The target was a type II toxin-antitoxin system RelE/ParE family toxin from Gammaproteobacteria.

Target sequence: MAFTLSQQAEQDLIDIFITGAKQFGIAQAKRYHLQFKNTFEFLAAHPQAAPLRTEIEPPVRIHPTGSHLVIYQQMVDSSIFIIRICHSHEDWLSKGF

Starting antibody Fv, with heavy and light chains each numbered sequentially: VH: EVQLEQSGAELMKPGASVKISCKATGYTFDSYFTEWIKQRPGHSLEWIGEIDLDLNIKYYNEKVKGKVTFTADASSNTAYMQLSSLTSEDSAVYYCAREDEDSKYWGQGTTLTVSS VL: DIELTQSPATLSVTPGDSVSLSCRASQSISNFLHWYQQKSHESPRLLIKYANELMSGIPSRFSGSGSGTDFTLSINSVETEDFGVYFCQQGSSLPITFGGGTKLDIK

In silico complex, binder last:
């Protein structure tokens, strides 16, 4: 099973890393980065682990990692596409997908 | 035990490009990033940047903007650093390094000499 | 970029002496400072993480202290294998930066 990150999700990871490094140091930021990699692998193996949120347009699945939410969708080939990674206290719906 | 094996020394002319490799071998555990560090003779260590081999996510020092390109082959656990438009300022030993939980592993270094 | 200033540039000591090496950051980096040893023609070796956490396999004669902007690496009773160059590195923000190094020489 495979996963792909959107360009915005890649930038989200970069921004999370930079912010985390400032607050907690680079080593802790690297450990948090590994948590995201583990989440992506888990979701690729279990694409429907999170329920489909049909109240959102377009419909997406949302899975937590630490203080963040991984926003993704399952593609027709059963791979997953990581759309965004947003802070759990952030108004991520207004940012657009 | 993780070991980082770098490609051999390079003697290059100004204006050329060179690609240095760093292959990780040893036990199977996740490493977050492969880092690249430059050390010119008689100078301190200079962080060039880092790459996540699996996600192909890259962080560059702004000082190397336009000079350095990172690539990776995740299946062979190998990171690459390409240096372009070589000048004498690029003559240095280049190290790769990888960090796991509480350890940091360094390659043996690759000496690059740029001379006319 | 966070600048790290190491002093002195060179220390000449006799085996058995105790020494302290200084690293000063241009802004607070909390305890996110790491110390490396580099011997001639070798890769750097990580000695201490987070200002004072001694790495596995490093002799107990090495210790670190400090937080914020001022950090110290101490070697109690220097041994002949300790001669080389010592670098501090900040782990607070990108880009990662290193100090200029302190050379520990015999004599």
């Amino acid at each position: 099973m495979a996963f792909t990150l959107s360009q915005q999700a890649e930038q989200d990871l970069i921004d999370i890393f930079i912010t985390g490094a400032k607050q907690f140091g680079i080593a802790q930021a690297k450990r948090y980065h590994l948590q995201f990699k583990n989440t992506f692998e888990f979701l690729a193996a279990h694409p429907q682990a999170a329920p489909l949120r049909t109240e959102i347009e377009p419909p997406v699945r949302i899975h937590p990692t630490g203080s963040h939410l991984v926003i993704y969708q399952q593609m027709v080939d059963s791979s997953i596409f990581i759309i965004r990674i947003c802070h759990s206290h952030e108004d991520w719906l207004s940012k657009g997908f | 035990e993780v070991q980082l094996e770098q490609s051999g020394a390079e003697l290059m002319k100004p204006g050329a490009s060179v690609k240095i490799s760093c292959k990780a071998t040893g036990y199977t555990f996740d490493s977050y990033f492969t880092e690249w560090i430059k050390q010119r003779p008689g100078h301190s260590l200079e962080w060039i940047g880092e790459i996540d081999l699996d996600l192909n996510i890259k962080y560059y020092n702004e000082k190397v903007k336009g000079k350095v390109t990172f690539t990776a082959d995740a299946s062979s656990n190998t990171a690459y650093m390409q240096l372009s438009s070589l000048t004498s300022e690029d003559s240095a030993v280049y190290y790769c390094a990888r960090e796991d939980e509480d350890s940091k592993y360094w390659g043996q270094g690759t000496t690059l000499t740029v001379s006319s | 970029d966070i600048e790290l200033t190491q002093s002195p540039a060179t220390l000449s000591v006799t085996p058995g002496d105790s020494v302290s090496l200084s690293c000063r950051a241009s802004q607070s980096i909390s305890n996110f400072l790491h110390w490396y040893q580099q011997k001639s023609h070798e890769s750097p070796r990580l000695l201490i993480k987070y200002a004072n956490e001694l790495m596995s396999g490093i002799p107990s004669r090495f210790s670190g202290s400090g937080s914020g902007t001022d950090f110290t690496l101490s070697i109690n009773s220097v041994e002949t294998e300790d001669f080389g160059v010592y670098f501090c590195q900040q782990g607070s923000s990108l880009p990662i930066t290193f100090g200029g190094g302190t050379k520990l020489d015999i004599k």

All structures and binding effects described here were computed, and none was measured.

## Mutant 1: heavy L55S

Heavy Leu55, in CDR-H2, packed against target Phe3, Lys37 and Phe40. Following L55S, the binder was predicted to bind more weakly, and the starting design remained the incumbent.

Ser55 only grazed target His33. Heavy Ile57 traded target Ile14 for His33, and heavy Asp54 came close to the like-charged target Glu41. Serine was probably too small and polar to fill the space beside the target's phenylalanines.

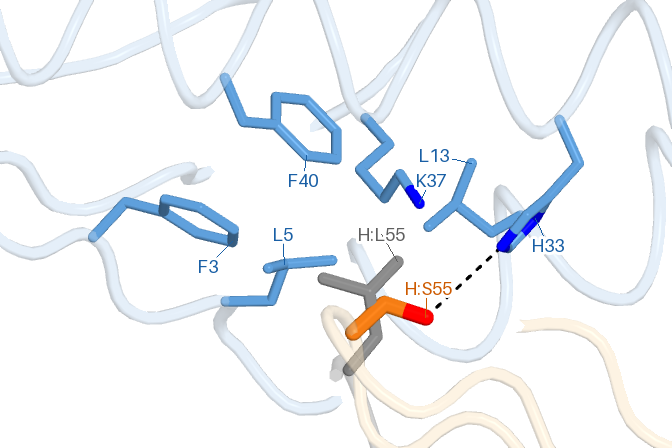
Heavy L55S with target Phe3, Lys37 and Phe40, showing the old side chain in gray, the new one in orange and target residues in blue. Dashes in these pictures mark polar contacts in a single prediction; only those that persist from model to model count as bonds in the text.

## Mutant 2: heavy Y59R / light G91S

Heavy Tyr59, in CDR-H2, lay against target Ile14 and Phe17, while light Gly91, in CDR-L3, made a backbone-to-backbone hydrogen bond with target Ile26. The predicted outcome for Y59R/G91S was a large loss of affinity, and the pair was dropped.

The mutant could not be placed on the target with confidence. Arginine may have suited the hydrophobic helix face poorly, or serine may have disturbed the backbone at light 91; the two effects could not be separated.

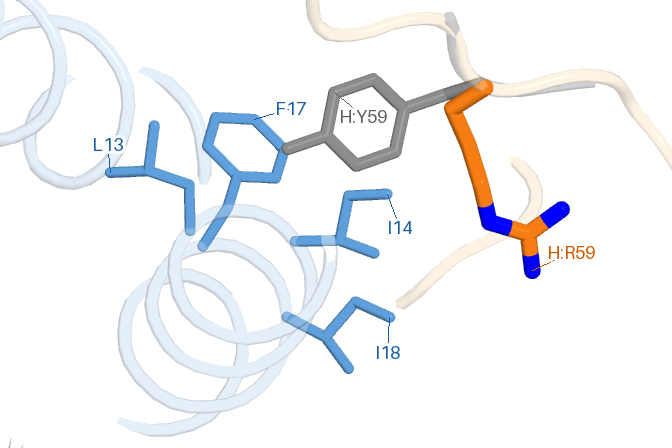
Heavy Y59R, laid onto the earlier design's pose, with target Ile14 and Phe17.

## Mutant 3: heavy Y59K / light L94I

Heavy Tyr59 and light Leu94, in CDR-L3, both touched target Phe17, the tyrosine also reaching Ile14 and the leucine Ile26. Under Y59K/L94I, modelled binding was much worse, so the incumbent stood.

The Fv adopted a different pose. Heavy Lys59 lay along target Ile14 and Ile18 and formed a salt bridge with Asp15, while light Ile94 met Ile18. Neither touched target Phe17, and the new charge pair apparently did not make up for the original packing.

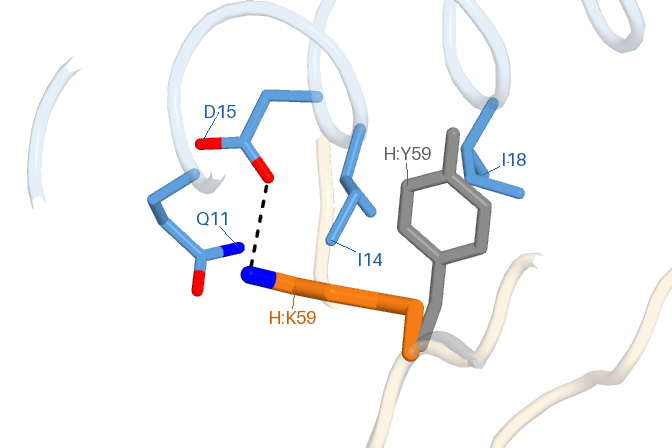
Heavy Y59K, with the old binder laid onto the new pose, beside target Ile14, Asp15 and Ile18.

## Mutant 4: heavy E99Y / light Y50R

Heavy Glu99, in CDR-H3, formed a salt bridge with target Lys30, and light Tyr50, in CDR-L2, rested on target Ala27. When binding was computed for E99Y/Y50R, the mutant bound far less strongly than the incumbent and was discarded.

The pose again differed. Heavy Tyr99 packed against target Ala21 and Lys22, hydrogen bonding to the latter, and light Arg50 hydrogen bonded to the backbone of target Gln23. Removing an acid and adding a base may together have disfavored the original site near target Lys30 and Arg31.

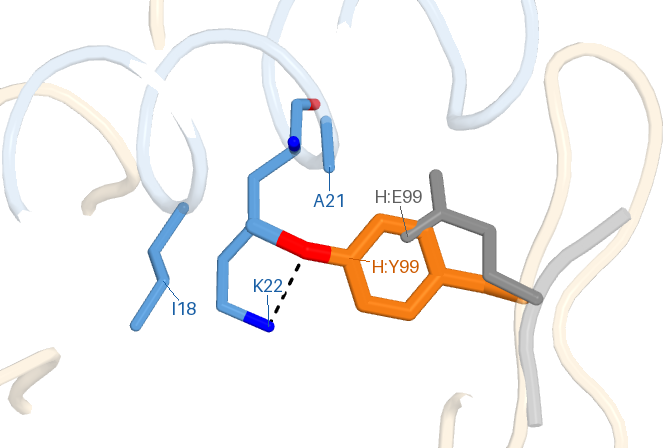
Heavy E99Y, with the old binder laid onto the new pose, beside target Ala21 and Lys22.

## Mutant 5: heavy F33Y

Heavy Phe33, in CDR-H1, sat among target Phe17, Lys30 and His33. The F33Y mutant showed reduced predicted binding and was not kept.

Tyr33 retained only Lys30, and heavy Asp52 stopped packing against target Lys37. The added hydroxyl probably lacked room in this enclosed spot and pushed the ring away from its partners.

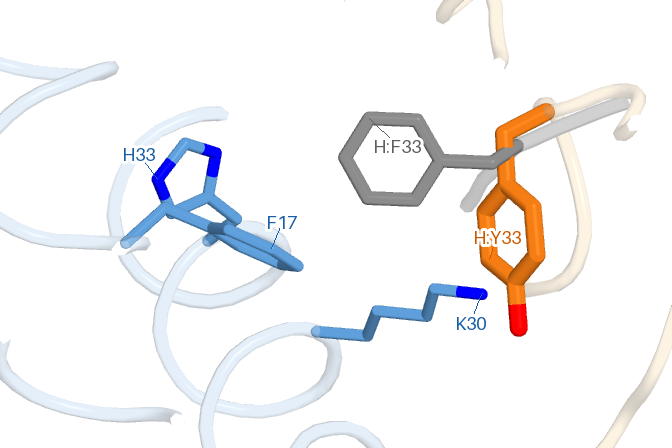
Heavy F33Y with target Phe17, Lys30 and His33.

## Mutant 6: heavy Y59R / light S93R

Heavy Tyr59 covered target Ile14 and Phe17, whereas light Ser93, in CDR-L3, only brushed target Ile26. Following Y59R/S93R, the target was expected to be bound far worse than by the incumbent, which stayed in place.

No reliable pose emerged. Every mutant with a basic residue at heavy 59 had now fared badly, suggesting that charge was unwelcome on this hydrophobic patch, although each carried a second change.

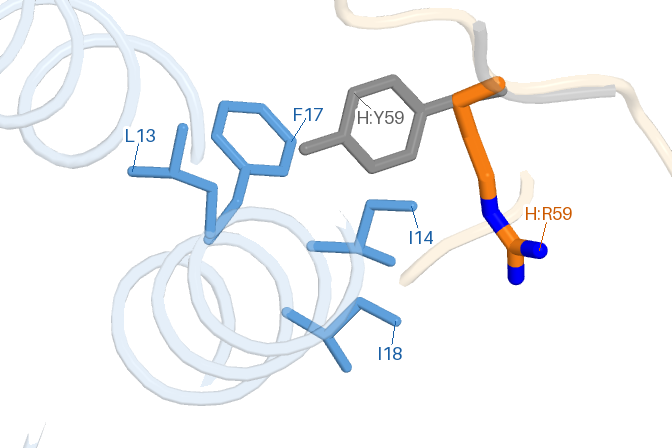
Heavy Y59R, laid onto the earlier design's pose, with target Leu13, Ile14, Phe17 and Ile18.

## Mutant 7: light S92F

Light Ser92, in CDR-L3, made glancing contact with target Ala21, Lys22 and Ile26. Following S92F, the binder was computed to bind more weakly, and serine was retained.

Phe92 merely skimmed target Ala21, Gly25 and Ile26. The ring seemed to find no pocket, though the contacts did not explain why it did harm.

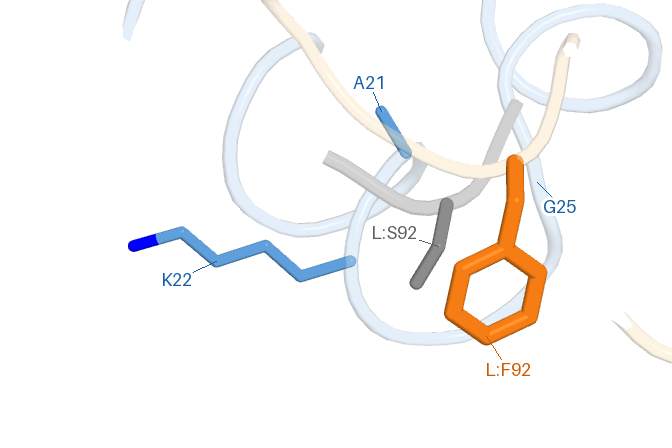
Light S92F with target Ala21, Lys22 and Gly25.

## Mutant 8: heavy D30M/E99F

Heavy Asp30, in CDR-H1, packed against target Leu34, and heavy Glu99 paired with target Lys30. The predicted outcome for D30M/E99F was essentially no change in affinity, and the incumbent was kept.

Met30 and Phe99 each made only faint contact with the former partner, but heavy Glu101 gained a salt bridge with target Arg31. This may have offset the loss. The Glu99 bridge may also have been dispensable because heavy Glu35 and Glu50 already served target Lys30.

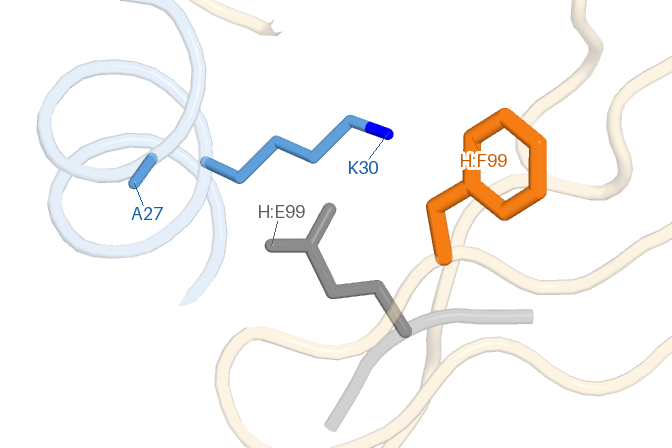
Heavy E99F with target Ala27 and Lys30.

## Mutant 9: heavy D30E/Y59L

Heavy Asp30 rested on target Leu34, and heavy Tyr59 on target Ile14 and Phe17. Under D30E/Y59L, predicted binding was better, and this mutant became the incumbent.

Leu59 kept both of the tyrosine's partners, Glu30 lightly touched target Leu34 and Lys37, and heavy Ile57 gained packing against target Glu10. A compact nonpolar residue at 59 plausibly let CDR-H2 settle against the helix, but neither change was tested alone.

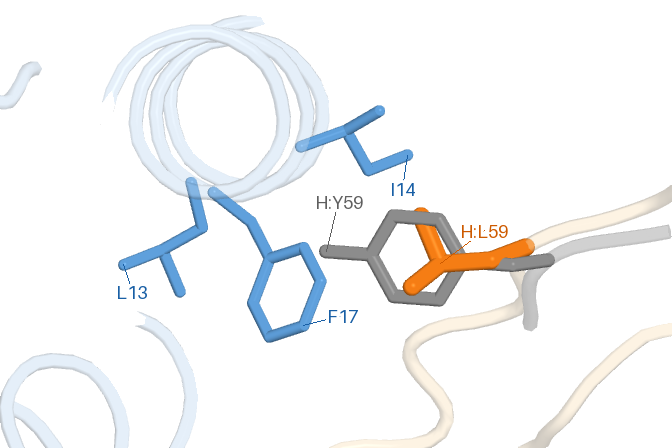
Heavy Y59L with target Leu13, Ile14 and Phe17.

## Mutant 10: heavy I57H / light L94S

Heavy Ile57, in CDR-H2, contacted target Glu10, Leu13 and Ile14, and light Leu94 contacted target Phe17 and Ile26. In the binding calculation for I57H/L94S, the mutant bound much less strongly than the incumbent and was set aside.

Its position on the target was too uncertain to read contacts from. Both changes put polar side chains onto a largely hydrophobic surface, and either could have been responsible.

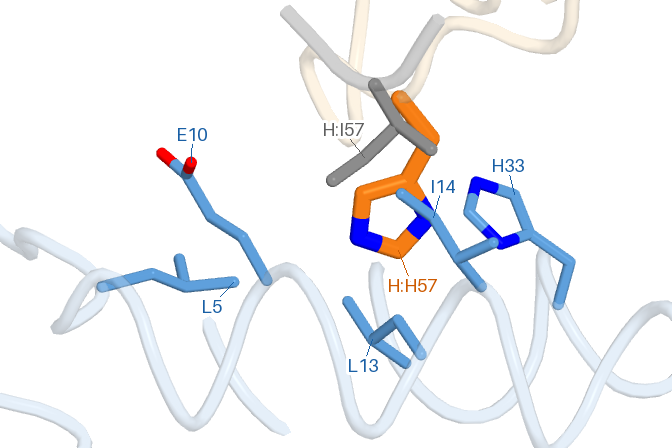
Heavy I57H, laid onto the earlier design's pose, with target Glu10, Leu13 and Ile14.

## Mutant 11: heavy I57F

Here heavy Ile57, lying against target Glu10, Leu13 and Ile14, was changed alone. The I57F mutant showed improved predicted binding and took over as the incumbent.

Phe57 kept Leu13 and Ile14 and reached target Phe17 and His33. Heavy Asn56 now packed against and hydrogen bonded to target Glu10, and heavy Tyr32 reached target Lys37, while heavy Leu59 lost target Ile14. The larger ring likely filled the groove between the target's helices, meeting aromatic partners that isoleucine had covered less well.

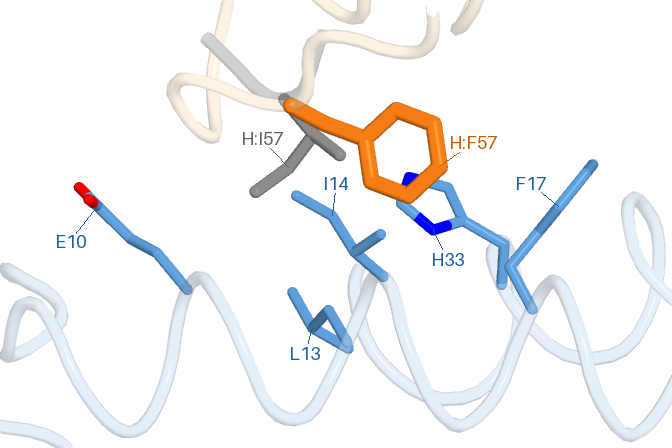
Heavy I57F with target Leu13, Ile14, Phe17 and His33.

## Mutant 12: heavy D52N

Heavy Asp52, in CDR-H2, hydrogen bonded to target His33 and both packed against and formed a salt bridge with target Lys37. Following D52N, the target was predicted to be bound worse than by the incumbent, so aspartate stayed.

Asn52 only grazed target His33 and Leu34. Heavy Phe33 gained target Leu34 and heavy Leu55 gained target His33, but heavy Tyr32 lost Leu34 and heavy Phe57 lost Leu13. Since asparagine is nearly the same size as aspartate, the missing charge was the likely cause.

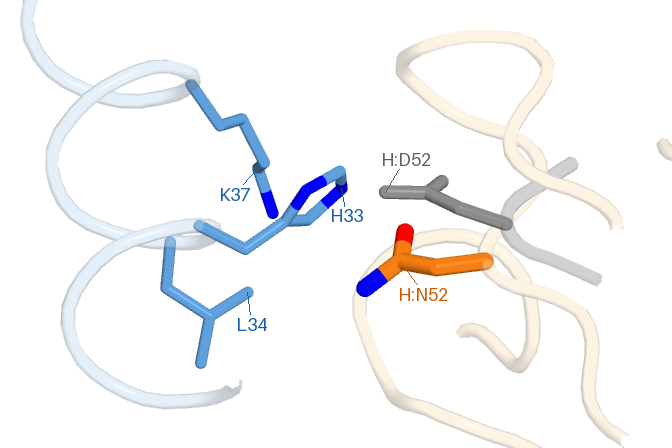
Heavy D52N with target His33, Leu34 and Lys37.

## Mutant 13: heavy E35G/D52N

Heavy Glu35, in CDR-H1, formed a salt bridge with target Lys30, while heavy Asp52 engaged target His33 and Lys37. Following E35G/D52N, the binder was expected to bind far more weakly, and the incumbent was unchanged.

Neither new residue held a lasting contact. Heavy Tyr32 lost target Leu34 and Lys37 and heavy Phe57 lost target Leu13, though heavy Leu55 gained target His33. The drop exceeded that of D52N alone, suggesting that Glu35 mattered too, through its charge or its support of the antibody's structure.

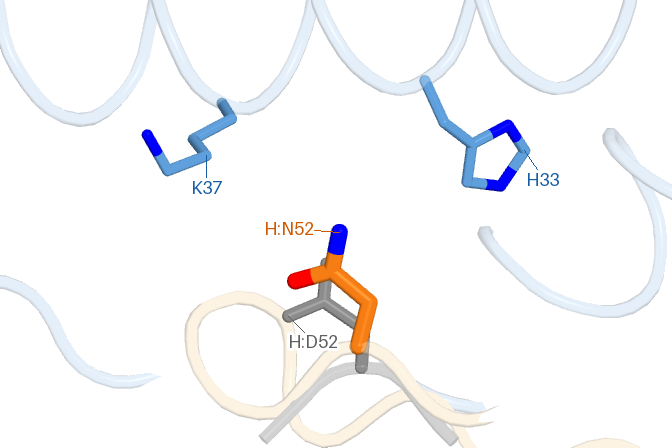
Heavy D52N with target His33 and Lys37.

## Mutant 14: heavy Y32P/L53P

Heavy Tyr32, in CDR-H1, packed against target Leu34 and Lys37, whereas heavy Leu53, in CDR-H2, had no persistent target contact. The predicted outcome for Y32P/L53P was a gain of affinity, and the mutant became the incumbent.

Pro32 kept only Leu34, and Pro53 likewise made no lasting contact. Heavy Leu55 gained target His33, while light Tyr50 lost target Ala27. These contacts did not readily explain the gain. One or both prolines may have held the loops in a suitable shape.

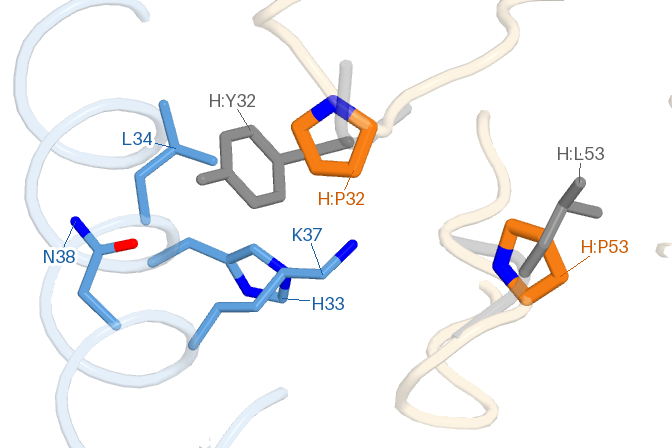
Heavy Y32P/L53P with target His33, Leu34, Lys37 and Asn38.

## Mutant 15: heavy F57I

Heavy Phe57 lay among target Leu13, Ile14, Phe17 and His33, and this change restored the starting residue. Under F57I, computed binding was much worse, so phenylalanine remained.

Ile57 touched target Glu10, Leu13 and His33 but missed Ile14 and Phe17. Heavy Leu55 lost target Leu13 and His33, and heavy Asn56 lost its hydrogen bond to target Glu10. Together with mutant 11, this suggested that the ring both filled the groove and positioned its neighbors.

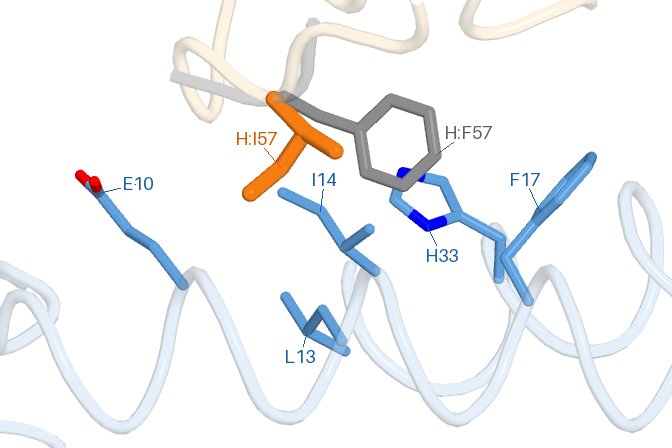
Heavy F57I with target Glu10, Leu13, Ile14, Phe17 and His33.

## Mutant 16: heavy L59N / light S92T

Heavy Leu59 now packed against target Phe17 and Ile18, and light Ser92 skimmed target Ala21, Gly25 and Ile26. When binding was modelled for L59N/S92T, the mutant bound far less strongly than the incumbent and was not carried forward.

No dependable pose was found. A polar amide on the hydrophobic patch was a plausible cause, consistent with the lysine and arginine mutants at heavy 59, but the threonine could also have contributed.

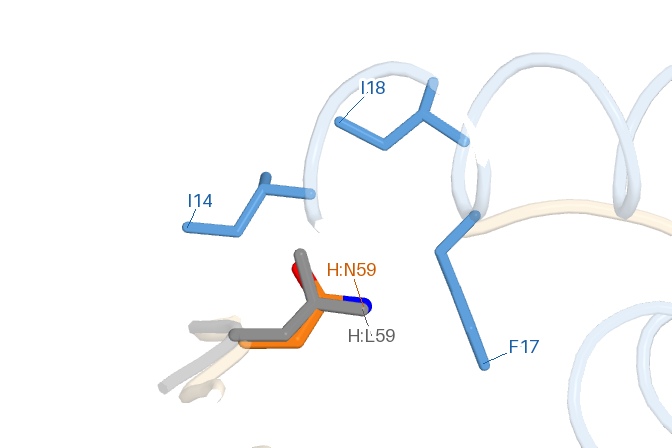
Heavy L59N, laid onto the earlier design's pose, with target Ile14, Phe17 and Ile18.

## Mutant 17: light L94I

Light Leu94 contacted target Phe17, Ile18, Ala21 and Ile26. The L94I mutant showed roughly unchanged predicted binding, and the incumbent was retained.

Ile94 kept Phe17 and Ile26, which suggested that these were the partners that mattered most. It also hinted that Y59K had driven the loss in mutant 3, although the background differed.

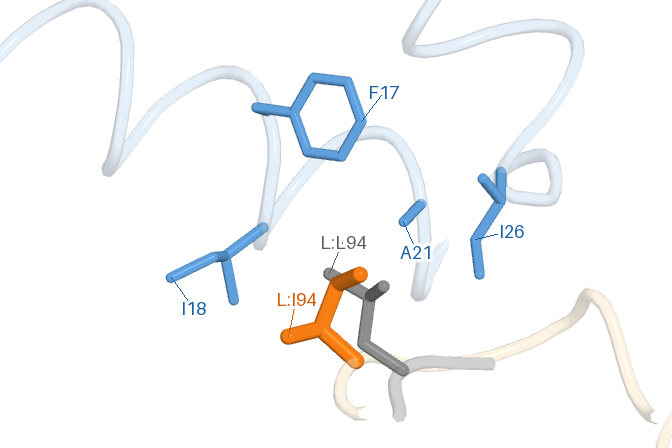
Light L94I with target Phe17, Ile18, Ala21 and Ile26.

## The resulting design

The best design was mutant 14, which carried heavy D30E/Y32P/L53P/I57F/Y59L and the original light chain. It had a confidently modelled interface and was predicted to bind far better than the start.

Its sequence: VH: EVQLEQSGAELMKPGASVKISCKATGYTFESPFTEWIKQRPGHSLEWIGEIDPDLNFKLYNEKVKGKVTFTADASSNTAYMQLSSLTSEDSAVYYCAREDEDSKYWGQGTTLTVSS VL: DIELTQSPATLSVTPGDSVSLSCRASQSISNFLHWYQQKSHESPRLLIKYANELMSGIPSRFSGSGSGTDFTLSINSVETEDFGVYFCQQGSSLPITFGGGTKLDIK

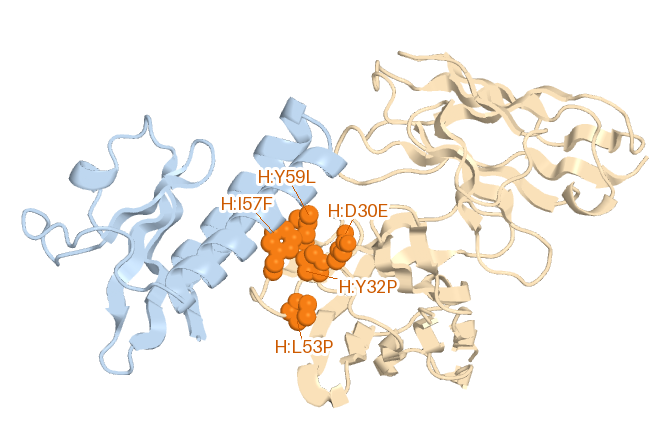
The whole final complex, with the target in pale blue, the binder in pale orange and side chains that differ from the start as orange spheres.

The predictions favored nonpolar cover for the target's hydrophobic face. Heavy Phe57 filled the groove at target Leu13, Ile14, Phe17 and His33, with heavy Asn56 bonding to target Glu10 beside it. Heavy Leu55 reached target Phe3 and Phe40, while heavy Phe33, heavy Leu59 and light Leu94 surrounded target Phe17; isoleucine served about as well at light 94. The light chain also held target Phe24 to Ile26 through its Phe32, Ile96 and Gly91 backbone.

They also favored acids facing the target's lysines: heavy Asp52, accompanied by Asp54, at Lys37, and heavy Glu35, accompanied by Glu50 and the apparently more replaceable Glu99, at Lys30. Prolines at heavy 32 and 53 were favored as a pair.

The predictions argued against serine at heavy 55, isoleucine in place of phenylalanine at heavy 57, tyrosine at heavy 33, phenylalanine at light 92 and neutralizing heavy Asp52. Polar or basic residues at heavy 57, heavy 59 and light 94 also looked best avoided, though that evidence came only from paired changes.